# Nanobody substitutions against a HicA family toxin

The target was an addiction module toxin of the HicA family, the toxic partner in a bacterial toxin–antitoxin pair. The site lay mainly on its β-strands and an adjoining loop, where small hydrophobic side chains sit among basic ones.

Target sequence: MPKLPKLSGSEVVKALERMGFHQARQRGSHVVMKKVLSQGAVGCVVPMHREVATGTLHGLLKQAAVSPEDFMANL

Starting nanobody (VHH): QLQLVESGGGLVQAGGSLRLSCTASGSTDAIGWFRQGPGKEREFVAYIISSNSRIYYADSVKGRFTISRDNAKNTLYLQMNSLKSEDTAVYYCAALDPNLPPAEMVWGKGTRVTVSS

A model of the two together, with the target as the first chain:
């Protein structure tokens, strides 16, 4: 399992955008990210902190069905 | 609750054209079209992202189908040209509702398109 770096919420959002997610909306300190797939959709909620806890990052990537390896390739 | 109502389906000869409409009852984060042919899984056709108006097409329809919208009427269109028998399907309007969980889609009831050879 690759070690995920410490990233800001903005850096997480930009990486997900490179993977085809879009910002659906921002609610307070959180951004809702969504992606349309061939048979449905996936999505997650990104806290817009200066540093996203590594456990939180793993959780939102799992919610979005994004592997850590693919995410790291889009930093 | 967001509701989606499709119209415009029908019978058309191969090579012909048809225009589908979808009226949405409220705001969407993204809206587009999926289709399900006989004996096939539902598949993506075309989609517009509401926040930036970016458009995506399935490879099978690029150059033949055009998605567009009229924001004043809250209506989405799919112009289908150069229709093939393989385009025969029930076409569903689908949207990402801002008030639902991120992965949850809202679906219309569908409108049937039959392309005769």
């Amino acid at each position: 399992m690759p070690k995920l770096p410490k990233l800001s919420g903005s850096e997480v959002v930009k990486a997900l955008e490179r993977m085809g997610f879009h910002q659906a909306r921002q609610r307070g300190s959180h951004v809702v990210m969504k992606k349309v797939l061939s048979q449905g959709a996936v999505g997650c909620v990104v806290p817009m902190h200066r540093e996203v806890a590594t456990g939180t990052l793993h959780g939102l990537l799992k919610q979005a069905a994004v592997s850590p390896e693919d995410f790291m390739a889009n930093l | 609750q967001l509701q989606l109502v499709e119209s415009g389906g029908g019978l058309v000869q191969a090579g012909g054209s048809l225009r589908l409409s979808c009226t949405a009852s409220g705001s969407t984060d993204a809206i587009g079209w999926f289709r399900q042919g006989p004996g096939k899984e539902r598949e993506f056709v075309a989609y517009i992202i509401s926040s930036n108006s970016r458009i995506y097409y399935a490879d099978s329809v690029k150059g033949r189908f055009t998605i567009s919208r009229d924001n004043a009427k809250n209506t989405l269109y799919l112009q289908m040209n150069s229709l093939k028998s393989e385009d025969t399907a029930v076409y569903y309007c689908a949207a990402l509702d801002p008030n639902l969980p991120p992965a949850e889609m809202v679906w219309g009831k569908g409108t049937r398109v039959t392309v005769s050879s």

All structures and effects on binding described here came from computation, not from experiment. Numbering is sequential along each chain and follows no antibody scheme. Each design was made from, and compared with, the incumbent, meaning the best design up to that point. The first incumbent was the starting nanobody, which could not be placed on the target with confidence.

## Design 1: methionine in place of Pro102

Methionine replaced Pro102 in CDR3, the binder's third binding loop, where no contacts could yet be assigned. The design ranked worse, and the starting nanobody remained the incumbent. Its placement was also uncertain, so no contact explained the result.

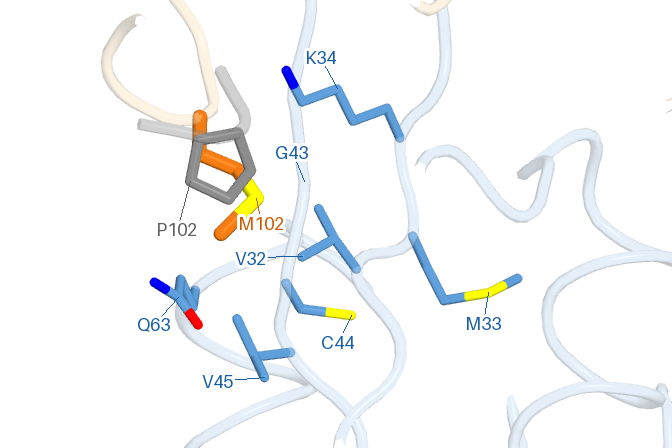
Methionine (orange) in place of binder Pro102 (gray), with target residues in blue, including Val32, Lys34, Gly43 and Cys44. In every panel, a dashed line is a polar contact in that particular model; the text counts only contacts that most of the models share.

## Design 2: isoleucine in place of Ala30

Binder Ala30, in CDR1 and likewise without assignable contacts, became isoleucine. This was predicted to boost binding, and the design became the incumbent. The complex now had a defined arrangement, with Ile30 resting against target Val36. A medium-sized aliphatic side chain probably reached a hydrophobic surface that alanine was too short to cover.

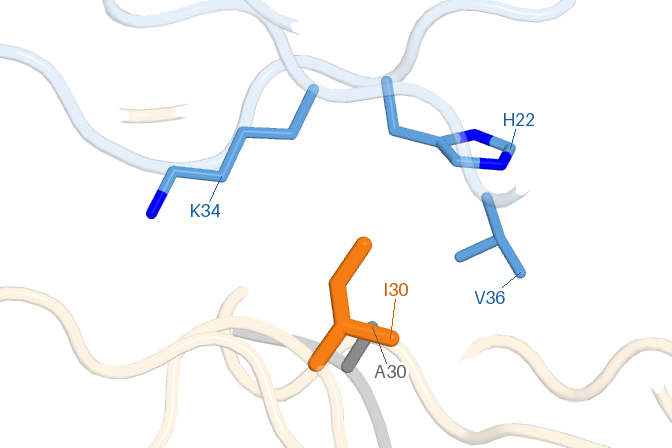
Isoleucine in place of Ala30, with target His22, Lys34 and Val36.

## Design 3: phenylalanine in place of Tyr47, glutamine in place of Pro98

Binder Tyr47, at the edge of CDR2, became phenylalanine, and Pro98 in CDR3 became glutamine. The tyrosine had hydrogen-bonded to target His22 and lain against Val36; the proline had contacted target Arg25 and made a backbone hydrogen bond to Arg27. The pair ranked far worse and left no reliable model of the complex. Losing the hydroxyl, the rigid proline ring or both could have been responsible.

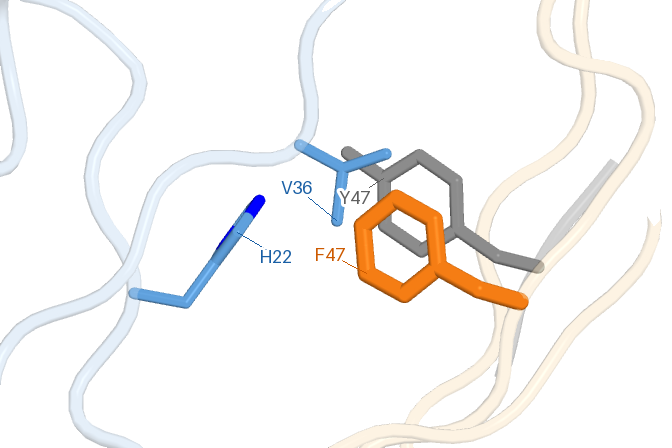
Phenylalanine in place of Tyr47, with target His22 and Val36.

## Design 4: tryptophan in place of Pro98

Binder Pro98, the partner of target Arg25 and Arg27, was changed alone to tryptophan. The result was a large predicted loss. No new contacts could be assigned, but proline restricts the backbone and may have held CDR3 in a shape that a bulky aromatic residue could not maintain.

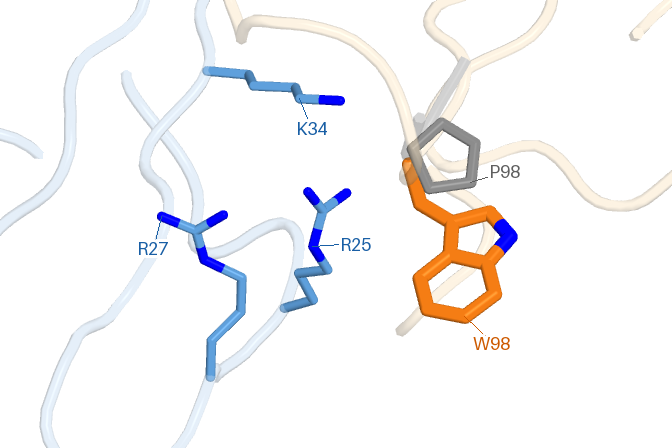
Tryptophan in place of Pro98, with target Arg25, Arg27 and Lys34.

## Design 5: glutamate in place of Leu96

Glutamate replaced Leu96, a CDR3 residue that sat against target Lys34 and Ala41. The substitution was predicted to diminish binding sharply, and the binder's position became uncertain. A nearby lysine was not enough to make an acid welcome. Lysine has a long hydrocarbon stem, and leucine may have suited that nonpolar surface better.

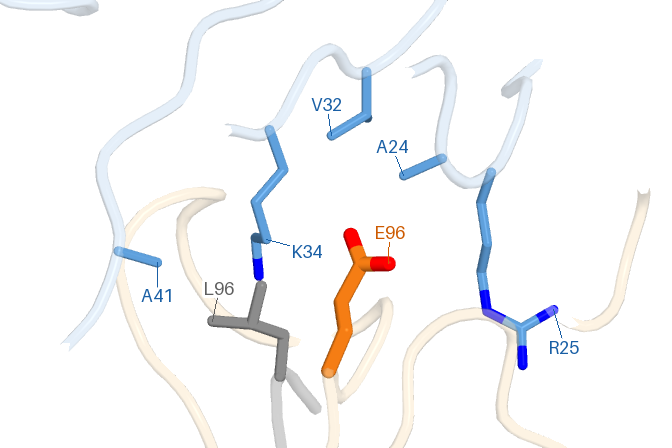
Glutamate in place of Leu96, with target residues including Val32, Lys34 and Ala41.

## Design 6: glutamine in place of Met105

Late in CDR3, Met105 covered Gly40 of the target's loop and was exchanged for glutamine. The design ranked far worse, with no dependable placement. The two side chains are similar in length, so polarity was the likelier cause: an amide is costly to bury without a hydrogen-bond partner.

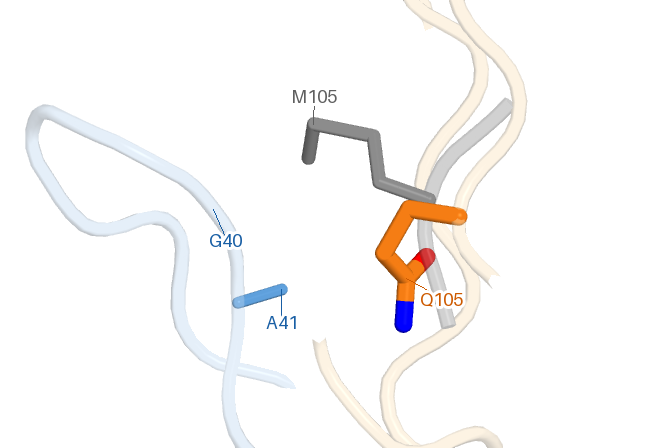
Glutamine in place of Met105, laid onto the incumbent's pose, with target Gly40 and Ala41.

## Design 7: serine in place of Asp29, glutamine in place of Ile49

Serine replaced Asp29 in CDR1, and glutamine replaced Ile49 in CDR2. The aspartate had touched target Ala24 and Lys34 and formed salt bridges with Arg25 and Lys34, while the isoleucine had leaned on target His22. Together the substitutions were predicted to be severely damaging. The interface could no longer be defined, perhaps because a charge pairing and a nonpolar contact were removed at once.

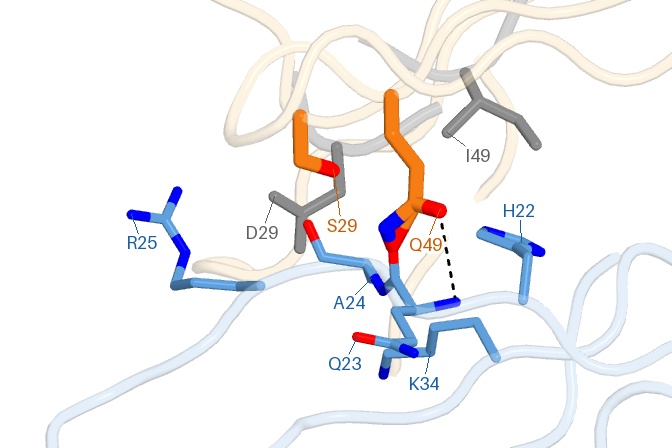
Serine in place of Asp29 and glutamine in place of Ile49, with target His22, Gln23, Ala24, Arg25 and Lys34.

## Design 8: tryptophan in place of Asp29, leucine in place of Ile49

The same binder positions received tryptophan at 29, where aspartate had bridged target Arg25 and Lys34, and leucine at 49, beside target His22. A large predicted loss followed, without a trustworthy pose. The uncharged, bulky tryptophan was the more drastic change, but leucine's different branching could also have mattered.

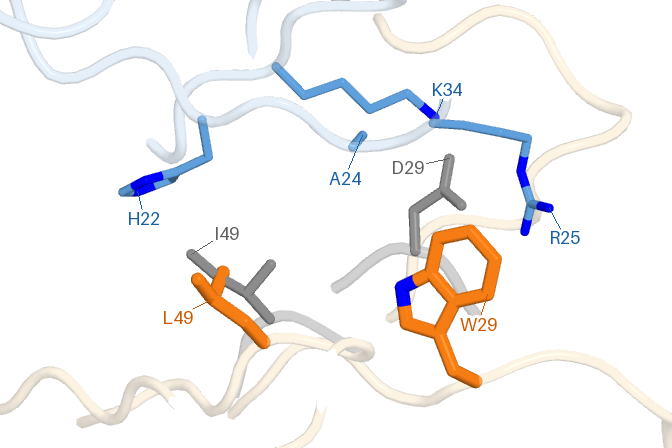
Tryptophan in place of Asp29 and leucine in place of Ile49, laid onto the incumbent's pose, with target His22, Ala24, Arg25 and Lys34.

## Design 9: threonine in place of Tyr47 and Ile49

Binder Tyr47 and Ile49 both became threonine. Each had contacted target His22, and the tyrosine had also reached Val36. This design ranked far worse and had no clear orientation on the target. Threonine keeps a hydroxyl but was probably too short to stand in for tyrosine, and it offers less nonpolar surface than isoleucine.

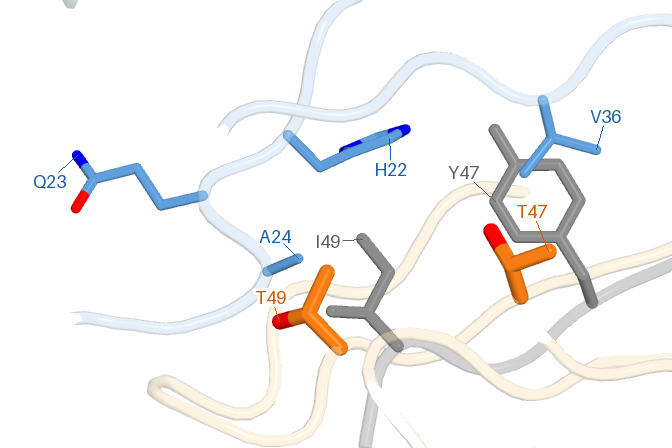
Threonine in place of Tyr47 and Ile49, with target His22, Gln23, Ala24 and Val36.

## Design 10: tryptophan in place of Ile30, serine in place of Met105

Binder Ile30, against target Val36, was enlarged to tryptophan, while binder Met105, against target Gly40, was shortened to serine. The combination was predicted to diminish binding greatly. With the complex unresolved, crowding at position 30 could not be distinguished from lost packing at 105.

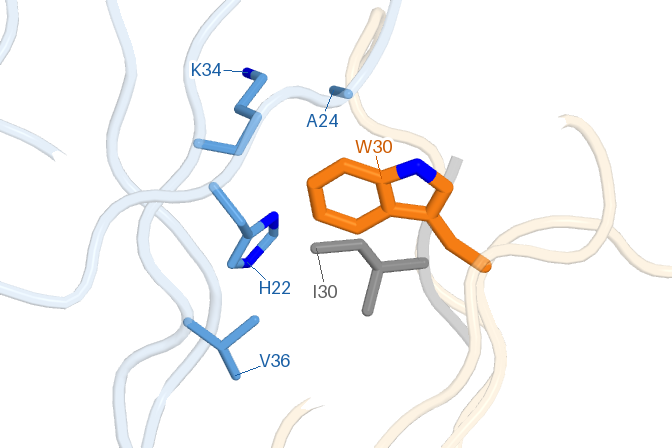
Tryptophan in place of Ile30, with target His22, Ala24, Lys34 and Val36.

## Design 11: methionine in place of Tyr47

Methionine alone replaced binder Tyr47, which spanned target His22 and Val36. It was predicted to be highly damaging, and no contacts could be read reliably. Like phenylalanine and threonine before it, methionine could not put a hydroxyl at the tip of an aromatic ring, suggesting that this position needed both reach and hydrogen bonding.

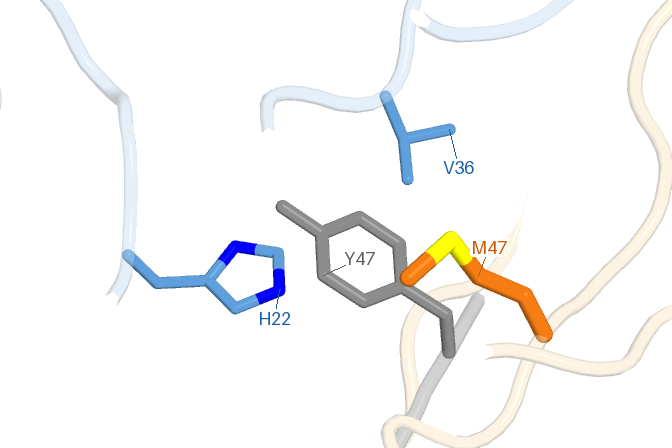
Methionine in place of Tyr47, with target His22 and Val36.

## Design 12: glutamate in place of Asp29

Binder Asp29, salt-bridged to target Arg25 and Lys34, became glutamate, which has the same charge and one more methylene. The design ranked far worse and lacked a convincing pose. Negative charge alone thus seemed insufficient; aspartate's shorter reach probably placed the carboxylate where both basic side chains could meet it.

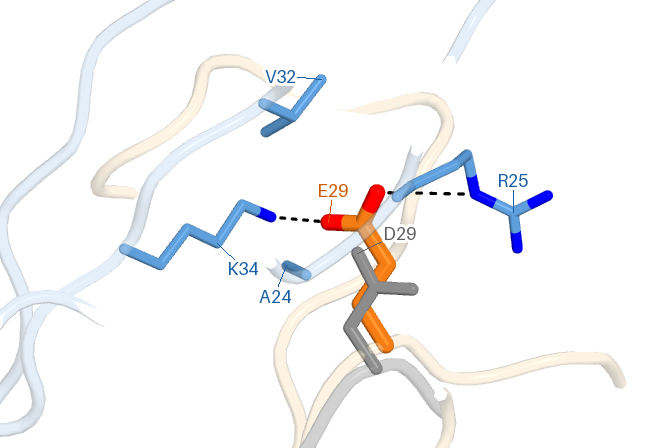
Glutamate in place of Asp29, with target Ala24, Arg25, Val32 and Lys34.

## Design 13: tyrosine in place of Ile30

Tyrosine was substituted for binder Ile30, the neighbor of target Val36. The predicted loss was large, and the binding arrangement became unclear. Taken with the alanine and tryptophan variants, this suggested a space that suited a branched aliphatic group but had little room for an aromatic ring.

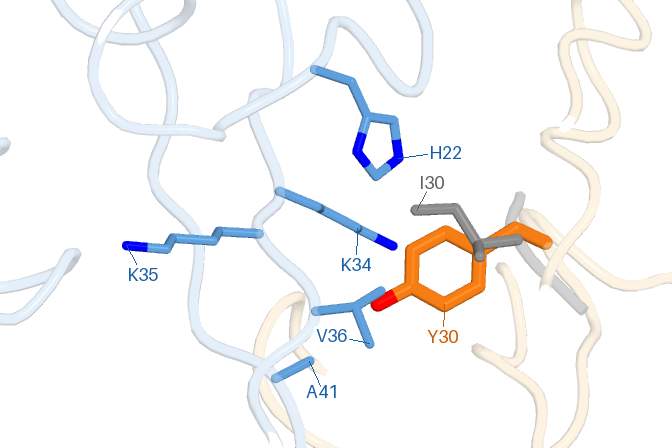
Tyrosine in place of Ile30, with target residues including His22, Lys34 and Val36.

## Design 14: glutamine in place of Ile49

Glutamine again replaced binder Ile49 next to target His22, this time with binder Asp29 intact. It ranked far worse, leaving the interface undefined. This substitution was therefore enough to cause a loss like that in design 7, so that design said little about its serine. The histidine ring apparently favored a nonpolar neighbor here.

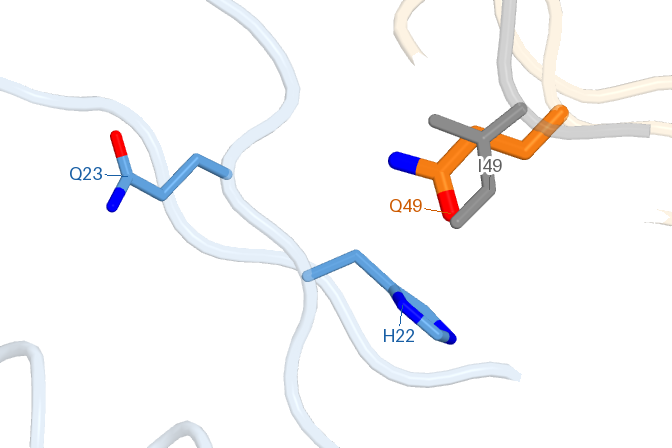
Glutamine in place of Ile49, with target His22 and Gln23.

## Design 15: tyrosine in place of Leu96

Binder Leu96, lying against target Lys34 and Ala41, became tyrosine. Binding was predicted to diminish steeply, and the nanobody could not be positioned reliably. Since neither glutamate nor tyrosine was accepted, the position appeared to require both nonpolar character and moderate size.

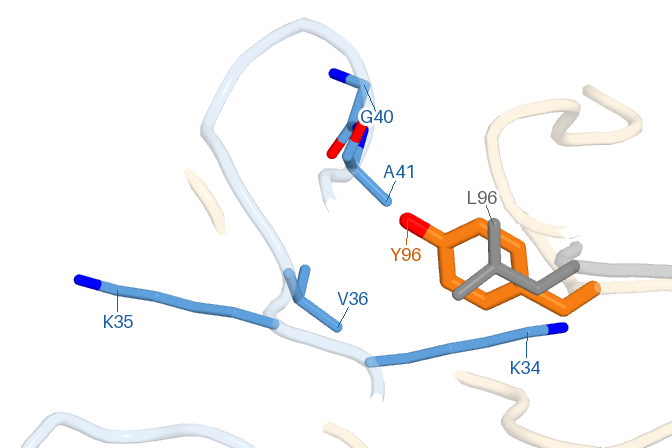
Tyrosine in place of Leu96, with target residues including Lys34, Val36 and Ala41.

## Design 16: glutamate in place of Leu96, lysine in place of Ala103

Two charges entered CDR3: glutamate for Leu96, which contacted target Lys34 and Ala41, and lysine for Ala103, which contacted target Val42. The design ranked far worse and gave no interpretable interface. Glutamate alone had already caused a large predicted loss, so the result showed only that lysine did not rescue it.

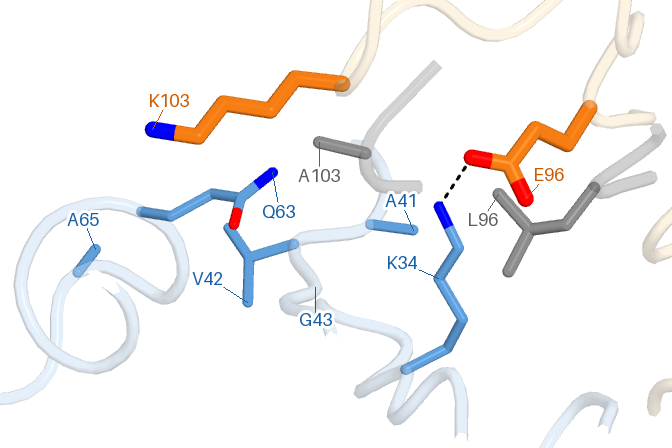
Glutamate in place of Leu96 and lysine in place of Ala103, with target residues including Lys34, Ala41, Val42 and Gly43.

## Design 17: threonine in place of Ile49

Threonine alone replaced binder Ile49 at its contact with target His22, preserving the branch at the β-carbon. This was predicted to be strongly damaging, with the pose left in doubt. Branching did not suffice; as with glutamine, the likely cost was the loss of hydrocarbon surface against the histidine.

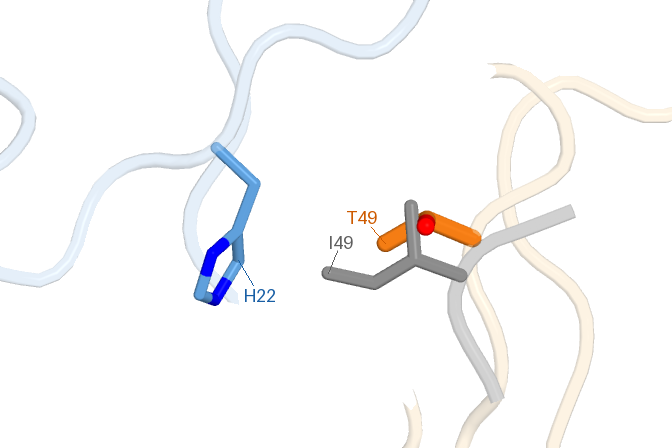
Threonine in place of Ile49, with target His22.

## Design 18: arginine in place of Tyr56, phenylalanine in place of Asp97

Arginine replaced Tyr56, just beyond CDR2, and phenylalanine replaced Asp97 in CDR3. The tyrosine had rested on target His22, whereas the aspartate had only grazed target Lys34. The design ranked better and became the incumbent, carrying both substitutions forward with Ile30.

Arg56 made only marginal contact with target His22, while Phe97 formed a backbone hydrogen bond to target Lys34. A phenyl ring cannot supply that bond, so a small adjustment of the loop may have allowed it. Neither substitution was tried alone, and the predicted gain belonged to the pair.

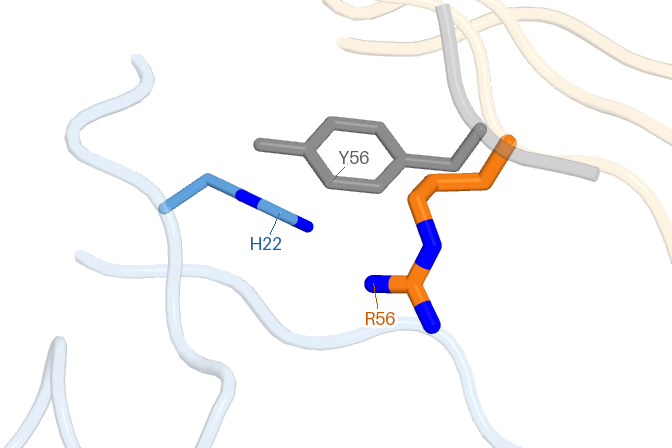
Arginine in place of Tyr56, with target His22.

## Design 19: glycine in place of Ala103

Glycine replaced Ala103 in CDR3, removing the methyl group of a residue that sat against target Val42. The substitution was predicted to be advantageous and was kept. Gly103 only brushed target Ala41, Val42 and Gly43, while binder Phe34, in the framework, exchanged a contact with target Ser38 for one with Gly40. The smaller, more flexible residue may have let the binder settle differently around the target's loop, although the contacts did not fully explain the gain.

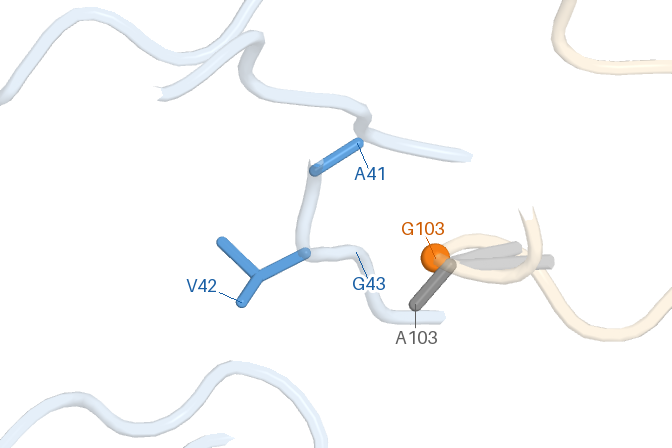
Glycine in place of Ala103, with target Ala41, Val42 and Gly43.

## The final design

Design 19 was the best overall and ranked far better than the start, with a confidently predicted interface. It carried isoleucine in place of Ala30, arginine in place of Tyr56, phenylalanine in place of Asp97 and glycine in place of Ala103.

Final sequence: QLQLVESGGGLVQAGGSLRLSCTASGSTDIIGWFRQGPGKEREFVAYIISSNSRIRYADSVKGRFTISRDNAKNTLYLQMNSLKSEDTAVYYCAALFPNLPPGEMVWGKGTRVTVSS

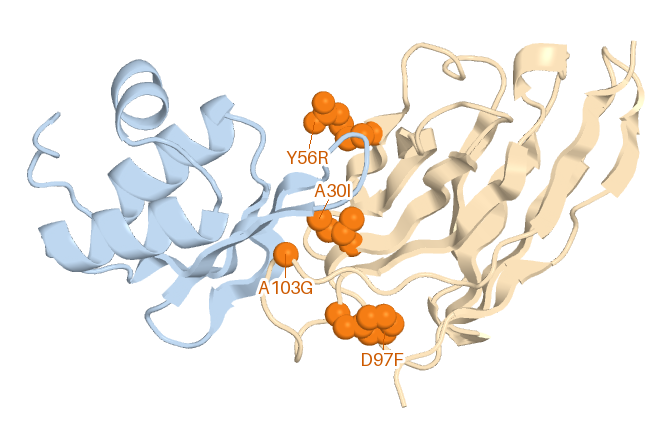
The whole final complex, with the target pale blue, the binder pale orange and the side chains that differ from the start as orange spheres.

## What this target wants from a binder

The predictions favored precisely placed polar groups among nonpolar side chains of moderate size. On the binder, the key polar groups were aspartate at 29, pairing with target Arg25 and Lys34, and tyrosine at 47, hydrogen-bonding to target His22 while covering Val36. The preferred nonpolar residues were Ile30 against target Val36, Ile49 against target His22, Leu96 against target Lys34 and Ala41, and Met105 over target Gly40.

In CDR3, backbone shape appeared to matter too. The predictions favored proline at 98, beside target Arg25 and Arg27, and glycine at 103. Binder Pro102 lay against target Val32, Lys34, Gly43 and Cys44 in the final model, and Phe97 was favored in combination with Arg56.

Other binder residues contributed contacts but were never varied, so their preferences remained unknown. Phe34, Glu41 and the backbone of Phe44 engaged the target's loop from Ser38 to Gly40, and binder Ser51 hydrogen-bonded to the backbone of target Gln23.

The predictions disfavored aromatic bulk at binder positions 30, 96 and 98, polar replacements at 49 and 105, and glutamate at either 29 or 96. Even on this basic surface, fit appeared to count for more than negative charge alone.